Shaping a Minibinder for a Mycobacterial DUF4145 Protein

The target is a DUF4145 domain-containing protein from Mycobacteriaceae: MTEESTRSKMPISYSELALLEPKAAVLLMFNHLEGLLKRSFKHQYPDERQPDNVAALTKKLVSKGVIDARLKGRLDDLRERRNRIAHDDPRVTHQEADHYFNSLGDALHELTHTSLYR

The starting binder has 64 residues: MFEELLREFEEAFRRVEREGSGENTRRQAIRVFLQFLFQMALSGEYTPEELLRLIKVYKEYLDR

Predicted structure:
Amino acid sequence: MTEESTRSKMPISYSELALLEPKAAVLLMFNHLEGLLKRSFKHQYPDERQPDNVAALTKKLVSKGVIDARLKGRLDDLRERRNRIAHDDPRVTHQEADHYFNSLGDALHELTHTSLYR
Amino acid sequence: MFEELLREFEEAFRRVEREGSGENTRRQAIRVFLQFLFQMALSGEYTPEELLRLIKVYKEYLDR
């Protein structure tokens, strides 16, 4: 797929990145999920202290009744996988990165049905 | 600029609908959603309202 824009060079899609640089794809995907959740929390609860990381943020969302324990578990799994990759620097296959992409997509799908994005 | 992105997003779903069947169609729809969502995040300049509008289009497509 080719996307033409005002830029001289188009960025690689996450699917292409997962093929060429699977470890980088996982790290980048999670970083964007984290940023999205932080921005969404600040928008919904502007007077509350912003949690410093996704773990604290998802714990807060459970206490507010916004997400349930199952969705928190899915988000924790994604975070823990990213942390293991960043800390231990293991090999990551294309298939593992593709699975991560799909798991993240499923979690985002569930998030869109919560009061955070209603 | 966001309105153009949103229009392209809607068109991408129409293409998936025309060309997809069964499980492949659903997987392709999720791929389209993630590609556009993270394309927005890569830009670094989107409002929470714009994010919610993108999500609403996605939900309307898949909740049908």

The site is mostly helical. The binder's second helix lies against target His32, Leu36 and the stretch from Phe101 to Thr112. The following loop meets target Arg39, and the third helix reaches target His43, His109, Thr112 and Tyr117. All structures and effects on binding here are a prediction model's presumably reasonable guesses, and none has been measured.

Trial 1. What happens on changing binder lysine 59 to histidine? This third-helix lysine rests on target Thr112 and hydrogen bonds to its backbone.

Prediction: The substitution is advantageous and is carried forward. His59 hydrogen bonds to target Thr112 and lies against both it and His113. The compact ring probably fits this helix end better than a flexible chain.

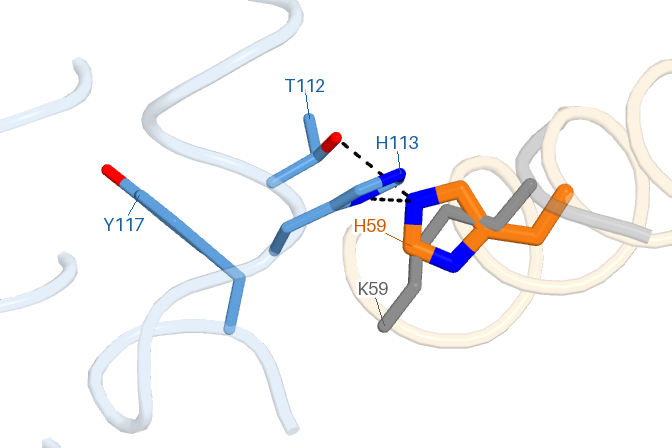
Binder lysine 59 to histidine, with the old side chain gray, the new one orange, and target Thr112, His113 and Tyr117 blue. These views use one predicted model apiece and draw its polar contacts as dashes; a bond that most other predictions lack is treated as absent in the text.

Trial 2. What about changing binder histidine 59 to leucine, replacing the ring beside target Thr112 and His113?

Prediction: A much weaker binder is expected, so histidine stays. No reliable bound arrangement emerges. Leucine's side chain cannot hydrogen bond as lysine and histidine do, which suggests that a polar group matters here.

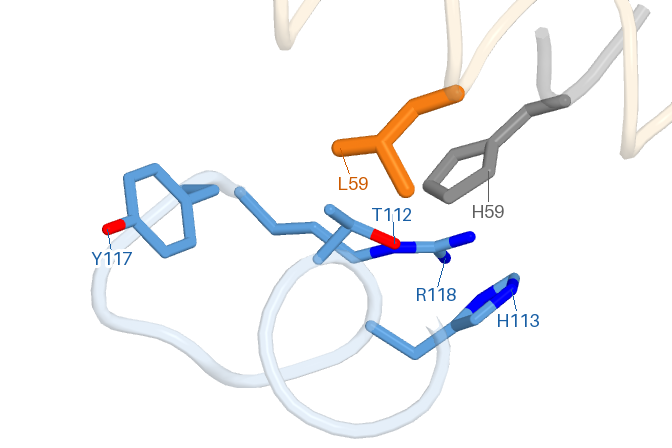
Binder histidine 59 to leucine, near target Thr112, His113, Tyr117 and Arg118.

Trial 3. How does changing binder phenylalanine 36 to tyrosine fare? This second-helix residue has no consistent contact with the target.

Prediction: The added hydroxyl is highly damaging, and the substitution is dropped. The binder can no longer be placed with confidence, for reasons the contacts do not reveal.

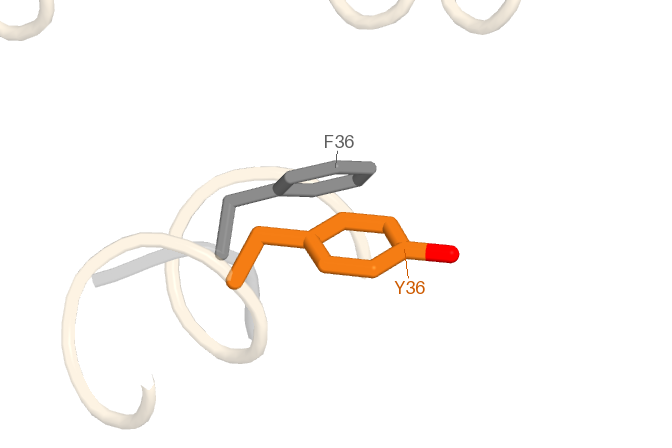
Binder phenylalanine 36 to tyrosine, with no target residue close enough to draw.

Trial 4. What follows from changing binder arginine 26 to lysine? Early in the second helix, the arginine only grazes target His109.

Prediction: The swap is tolerated, but offers no clear gain and is not kept. Lysine settles against target His109, and one long, positive side chain apparently serves about as well as the other.

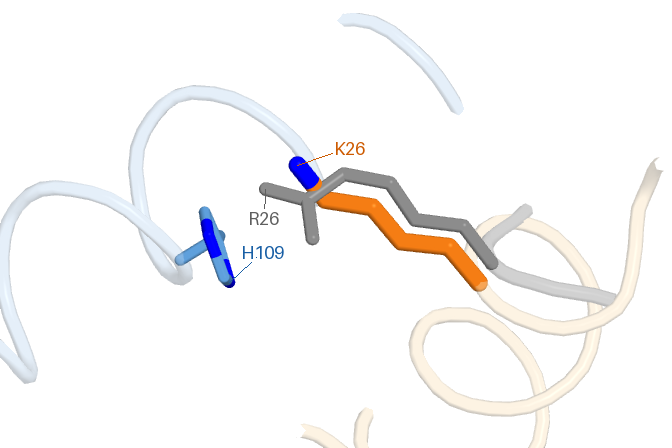
Binder arginine 26 to lysine, beside target His109.

Trial 5. What if the binder changes both phenylalanine 33 to valine and leucine 34 to glycine? In the middle of the second helix, the phenylalanine touches target Thr112, while the leucine covers target Phe101, Leu104, Gly105 and Leu108.

Prediction: The pair is severely damaging and is discarded. No convincing complex forms in the model. Lost hydrophobic surface and glycine's tendency to loosen a helix are plausible causes, but neither substitution can be blamed alone.

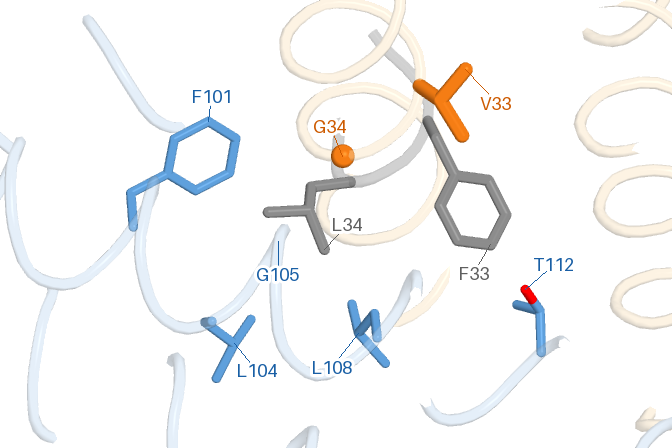
Binder phenylalanine 33 to valine and leucine 34 to glycine, with target Phe101, Leu104, Gly105, Leu108 and Thr112.

Trial 6. What comes of changing binder glutamine 35 to alanine together with alanine 41 to glutamate? Both are in the second helix, where Gln35 hydrogen bonds to target Ser15 and Ala41 touches target His32.

Prediction: This is expected to be a stronger binder and becomes the best design so far. Binder Ala35 meets target Pro11. Binder Glu41 hydrogen bonds to target His32, lies along Gly35 and Leu36, and forms a salt bridge with target Arg39. Elsewhere, binder Arg31 takes over the bond to target Ser15, and binder Phe36 reaches target Pro11. Glutamate's reach toward polar partners may help, though its share of the gain is not isolated.

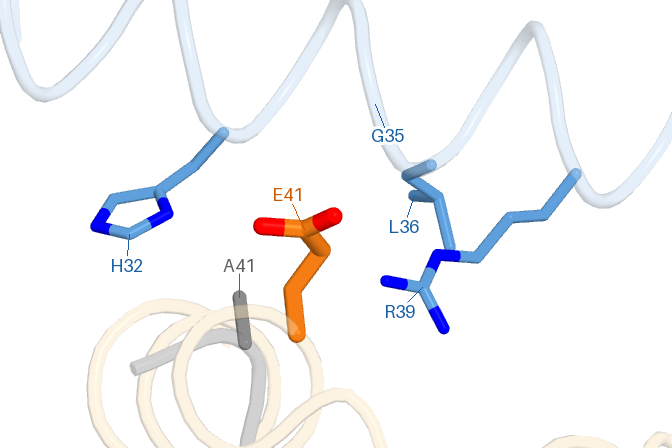
Binder alanine 41 to glutamate, with target His32, Gly35, Leu36 and Arg39.

Trial 7. What is the effect of changing binder phenylalanine 38 to leucine? The second-helix ring sits among target Tyr14, Met29, His32 and Leu104.

Prediction: Weaker binding is expected, and phenylalanine remains. Leucine keeps target Tyr14 and His32 but misses Met29 and Leu104. In this design, the smaller side chain seems not to reach far enough into the hydrophobic pocket.

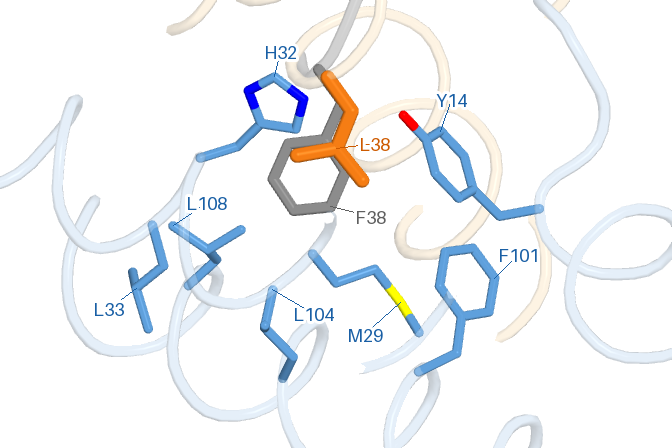
Binder phenylalanine 38 to leucine, among target Tyr14, Met29, His32 and Leu104.

Trial 8. How does the binder respond to changing isoleucine 30 to lysine? The isoleucine, in the second helix, lies over target Gly105.

Prediction: The substitution is very damaging and is set aside. The model finds no dependable placement. Glycine lets a neighboring helix approach closely, so a charge here may lose water without finding a partner.

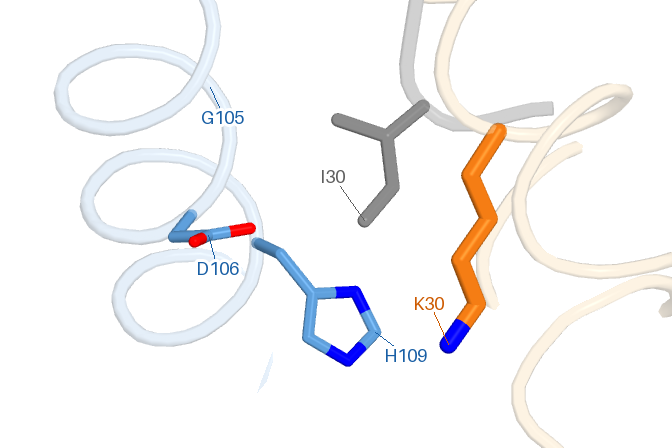
Binder isoleucine 30 to lysine, near target Gly105, Asp106 and His109.

Trial 9. What about changing binder leucine 42 to glycine? Near the end of the second helix, the leucine leans on target His32.

Prediction: Glycine is advantageous here and is kept. It hardly reaches target His32, but binder Glu41 now rests against that ring. Binder Phe38 gains target Leu108, and the backbone of binder Tyr46 hydrogen bonds to target Arg39. Removing bulk may let these neighbors settle closer.

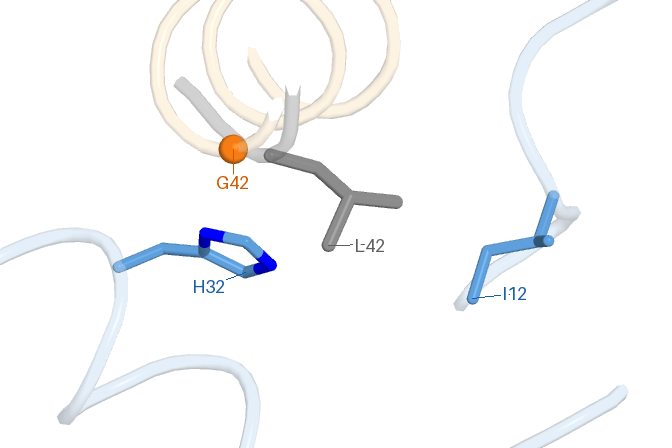
Binder leucine 42 to glycine, with target Ile12 and His32.

Trial 10. With Gly42 in the binder, what does changing phenylalanine 38 to leucine do? The ring now contacts target Tyr14, Met29, His32, Leu104 and Leu108.

Prediction: The result is expected to be a far weaker binder and is rejected. Leucine retains only target Tyr14 and His32, and the hydrogen bonds from binder Glu41 and Tyr46 disappear. An underfilled pocket is again a likely cause.

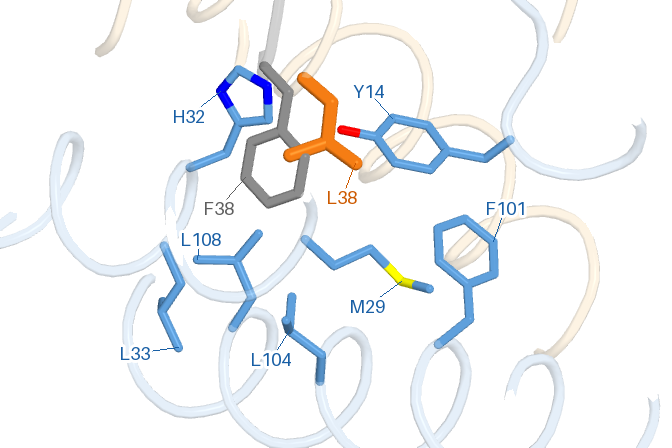
Binder phenylalanine 38 to leucine, with target Tyr14, Met29, His32, Leu104 and Leu108.

Trial 11. What happens on changing binder glutamine 39 to leucine and tyrosine 46 to phenylalanine? The second-helix glutamine touches target Pro11 and hydrogen bonds to the backbone of target Lys9. The loop tyrosine lies against target Arg39 and bonds to it through its own backbone.

Prediction: Together they are highly damaging, and neither is kept. Binder Leu39 still touches target Pro11 but loses the hydrogen bond. Binder Phe46 makes no lasting contact, and binder Gly44 loses its backbone bond to target Arg39. The lost polar anchors probably matter, though either substitution could be responsible.

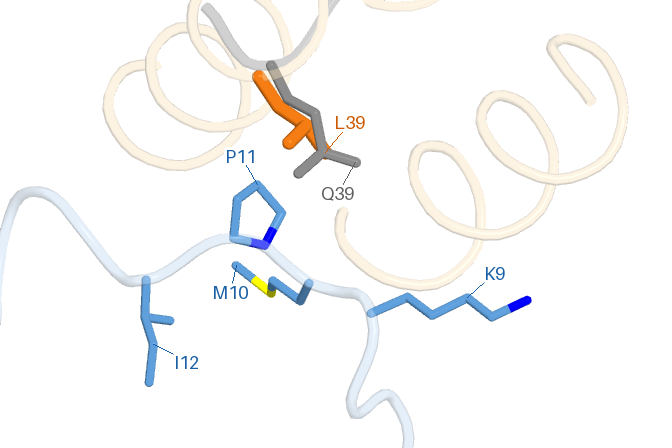
Binder glutamine 39 to leucine, beside target Lys9, Met10, Pro11 and Ile12.

Trial 12. How does changing binder tyrosine 58 to tryptophan turn out? This third-helix tyrosine rests on target His109 and hydrogen bonds to it.

Prediction: Much weaker binding is expected, so tyrosine stays. Tryptophan lies against target Thr112 instead, and the binder's loop loses contacts with target Arg39. Besides giving up the hydrogen bond, the larger ring may shift the whole binder.

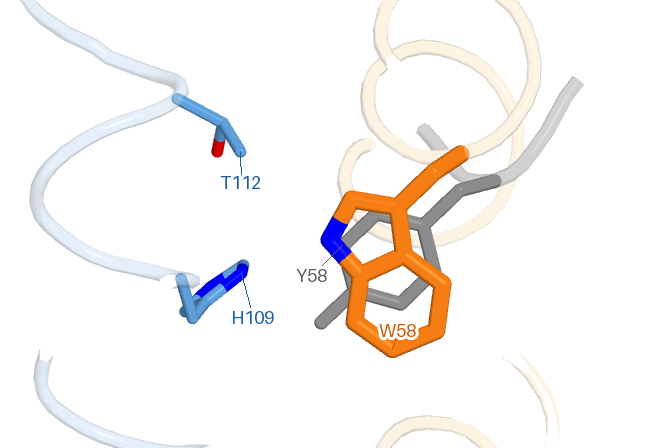
Binder tyrosine 58 to tryptophan, with target His109 and Thr112.

Trial 13. What of changing binder phenylalanine 38 to tryptophan, in the pocket lined by target Tyr14, Met29, His32, Leu104 and Leu108?

Prediction: The substitution is severely damaging and is dropped. Tryptophan touches only target His32, which suggests that it is too large to fit. New salt bridges elsewhere do not make up the loss.

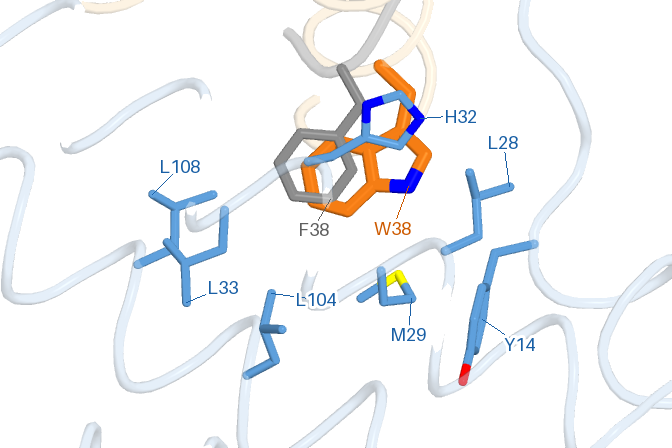
Binder phenylalanine 38 to tryptophan, among target Tyr14, Met29, His32, Leu104 and Leu108.

Trial 14. What results from changing binder glutamate 8 to aspartate and glutamate 41 to isoleucine? Glu8, in the first helix, brushes target Lys9 and Met10. Glu41 hydrogen bonds to target His32 and lies along His32, Gly35 and Leu36.

Prediction: A far weaker binder is expected, and both glutamates stay. Binder Asp8 has no stable contact, while Ile41 touches target His32 and Leu36 without a hydrogen bond. Position 41 is the likelier cause given its closer involvement, but the pair leaves this unsettled.

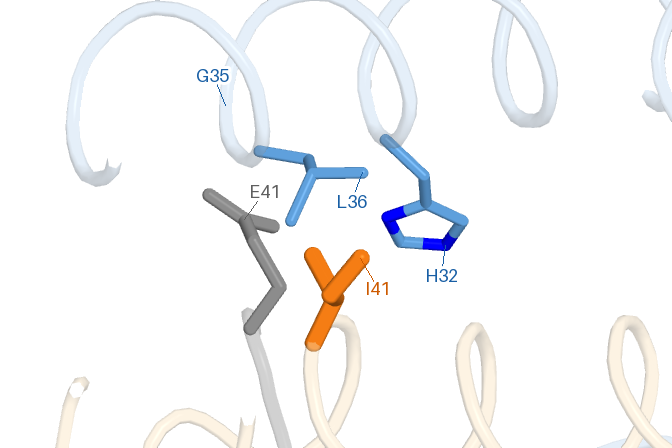
Binder glutamate 41 to isoleucine, with target His32, Gly35 and Leu36.

Trial 15. What does changing binder leucine 34 to threonine do? The leucine contacts target Phe101, Leu104, Gly105 and Leu108.

Prediction: Threonine is advantageous and joins the best design so far. It keeps only target Phe101 and Leu108 and adds no hydrogen bond to the target, so the contacts do not explain the gain. A smaller side chain might ease crowding.

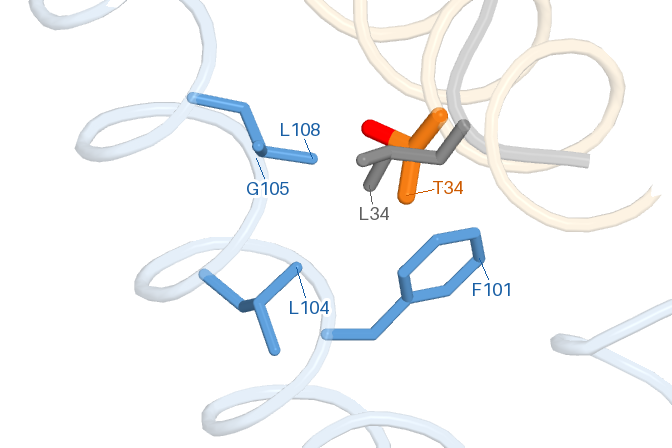
Binder leucine 34 to threonine, near target Phe101, Leu104, Gly105 and Leu108.

Trial 16. With Thr34 in the binder, what does changing phenylalanine 38 to leucine do? The ring touches target Tyr14, Met29, His32, Leu33, Leu104 and Leu108.

Prediction: Leucine is tolerated, with about the same expected binding, and phenylalanine is retained. This time leucine reaches target Met29 and Leu104 as well as Tyr14 and His32. The smaller threonine, one helical turn away, may let it sit deeper, so a substitution's cost can depend on its neighbors.

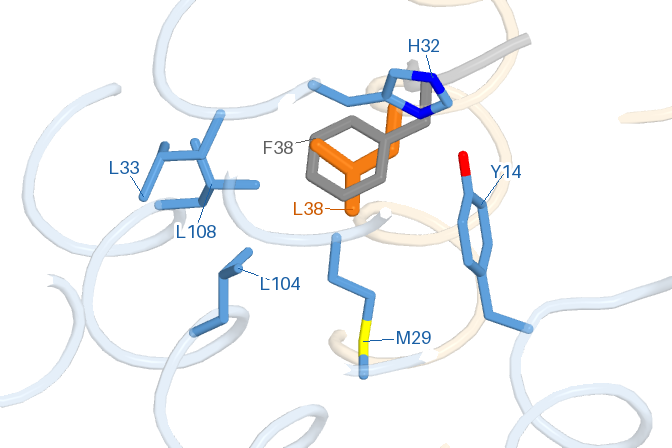
Binder phenylalanine 38 to leucine, with target Tyr14, Met29, His32, Leu33, Leu104 and Leu108.

Trial 17. What if the binder changes leucine 37 to histidine and tyrosine 58 to glutamine? The second-helix leucine lies against target Leu36 and Leu108, and the tyrosine hydrogen bonds to target His109.

Prediction: The combination is very damaging and is discarded. Binder Gln58 preserves the hydrogen bond, while His37 keeps target Leu108 but loses Leu36. A polar ring between leucines may be a poor match, although losing the tyrosine could also contribute.

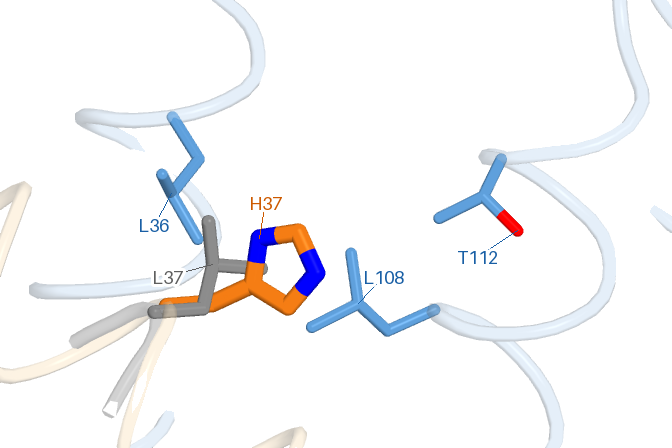
Binder leucine 37 to histidine, with target Leu36, Leu108 and Thr112.

Trial 18. How does changing binder phenylalanine 36 to lysine fare? The ring now rests on target Pro11.

Prediction: This is expected to be a weaker binder and is not adopted. Lysine finds no steady partner, and binder Gln39 also loses target Pro11. A nonpolar ring may suit this spot, consistent with the earlier tyrosine result, though that loss came before the proline contact existed.

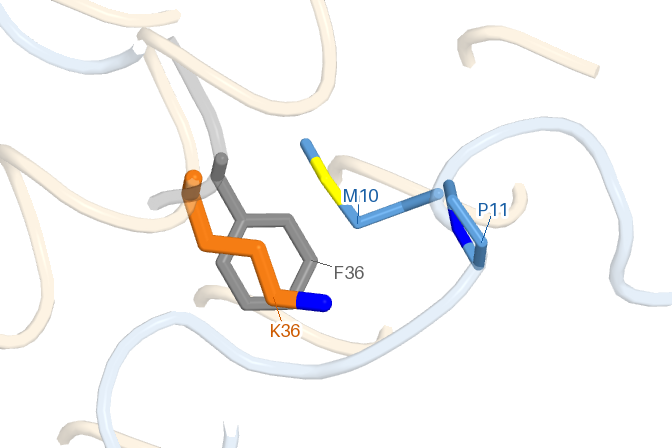
Binder phenylalanine 36 to lysine, beside target Met10 and Pro11.

Trial 19. What follows from changing binder leucine 52 to lysine? This third-helix leucine lies against target Tyr117.

Prediction: The substitution is tolerated without clear benefit, so leucine stays. Lysine only skims target Tyr117 and Arg118. The position is probably exposed enough for a charge to remain in water.

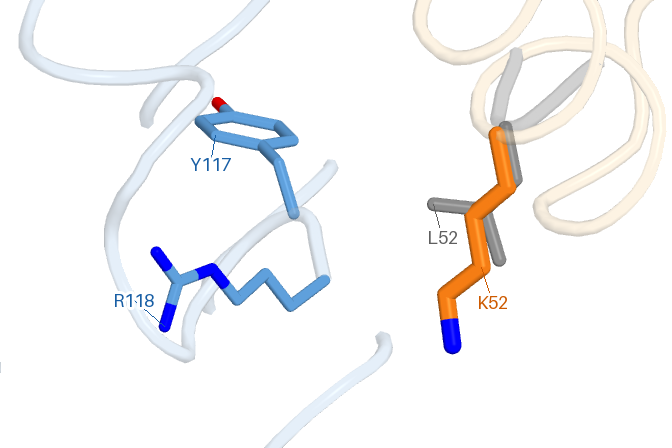
Binder leucine 52 to lysine, near target Tyr117 and Arg118.

The best design overall comes from trial 15 and is expected to be a much stronger binder than the start, with a confidently predicted interface. It carries leucine 34 to threonine, glutamine 35 to alanine, alanine 41 to glutamate, leucine 42 to glycine and lysine 59 to histidine.

Its sequence is: MFEELLREFEEAFRRVEREGSGENTRRQAIRVFTAFLFQMEGSGEYTPEELLRLIKVYHEYLDR

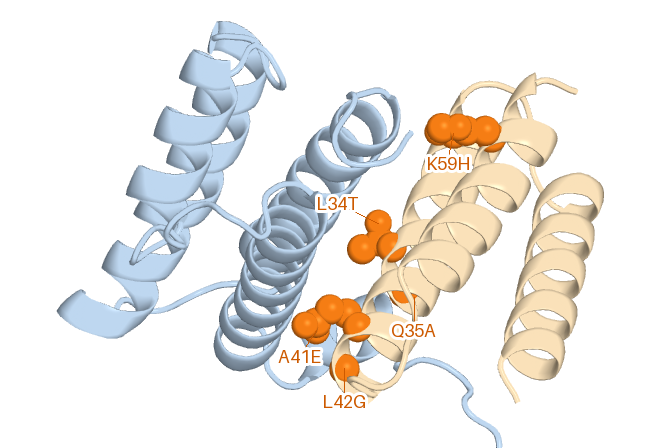
The final complex, with the target pale blue, the binder pale orange, and side chains that differ from the start as orange spheres.

For this target, the predictions favor a hydrophobic core on the binder's second helix. Phe38 fills the pocket around target Tyr14, Met29 and Leu104, Ile30 covers target Gly105, and Leu37 spans target Leu36 and Leu108. At the edge, binder Phe36 meets target Pro11. Smaller residues are favored nearby, namely threonine at binder position 34 and glycine at 42, while Ala35 and Glu41 are supported as a pair. Around the core, the favored design makes hydrogen bonds from binder Glu41 to target His32, from the binder's loop backbone to target Arg39, from binder Tyr58 to target His109, and from binder His59 to target Thr112.

In the binder, the predictions argue against tryptophan at 38 or 58, lysine at 30, tyrosine or lysine at 36, and leucine at 59. Leucine at 38 is tolerated only once Thr34 is present. Paired substitutions also warn, less specifically, against stripping bulk from 33 and 34 together, putting a polar residue at 37, or removing the polar groups at 39, 41 and 46.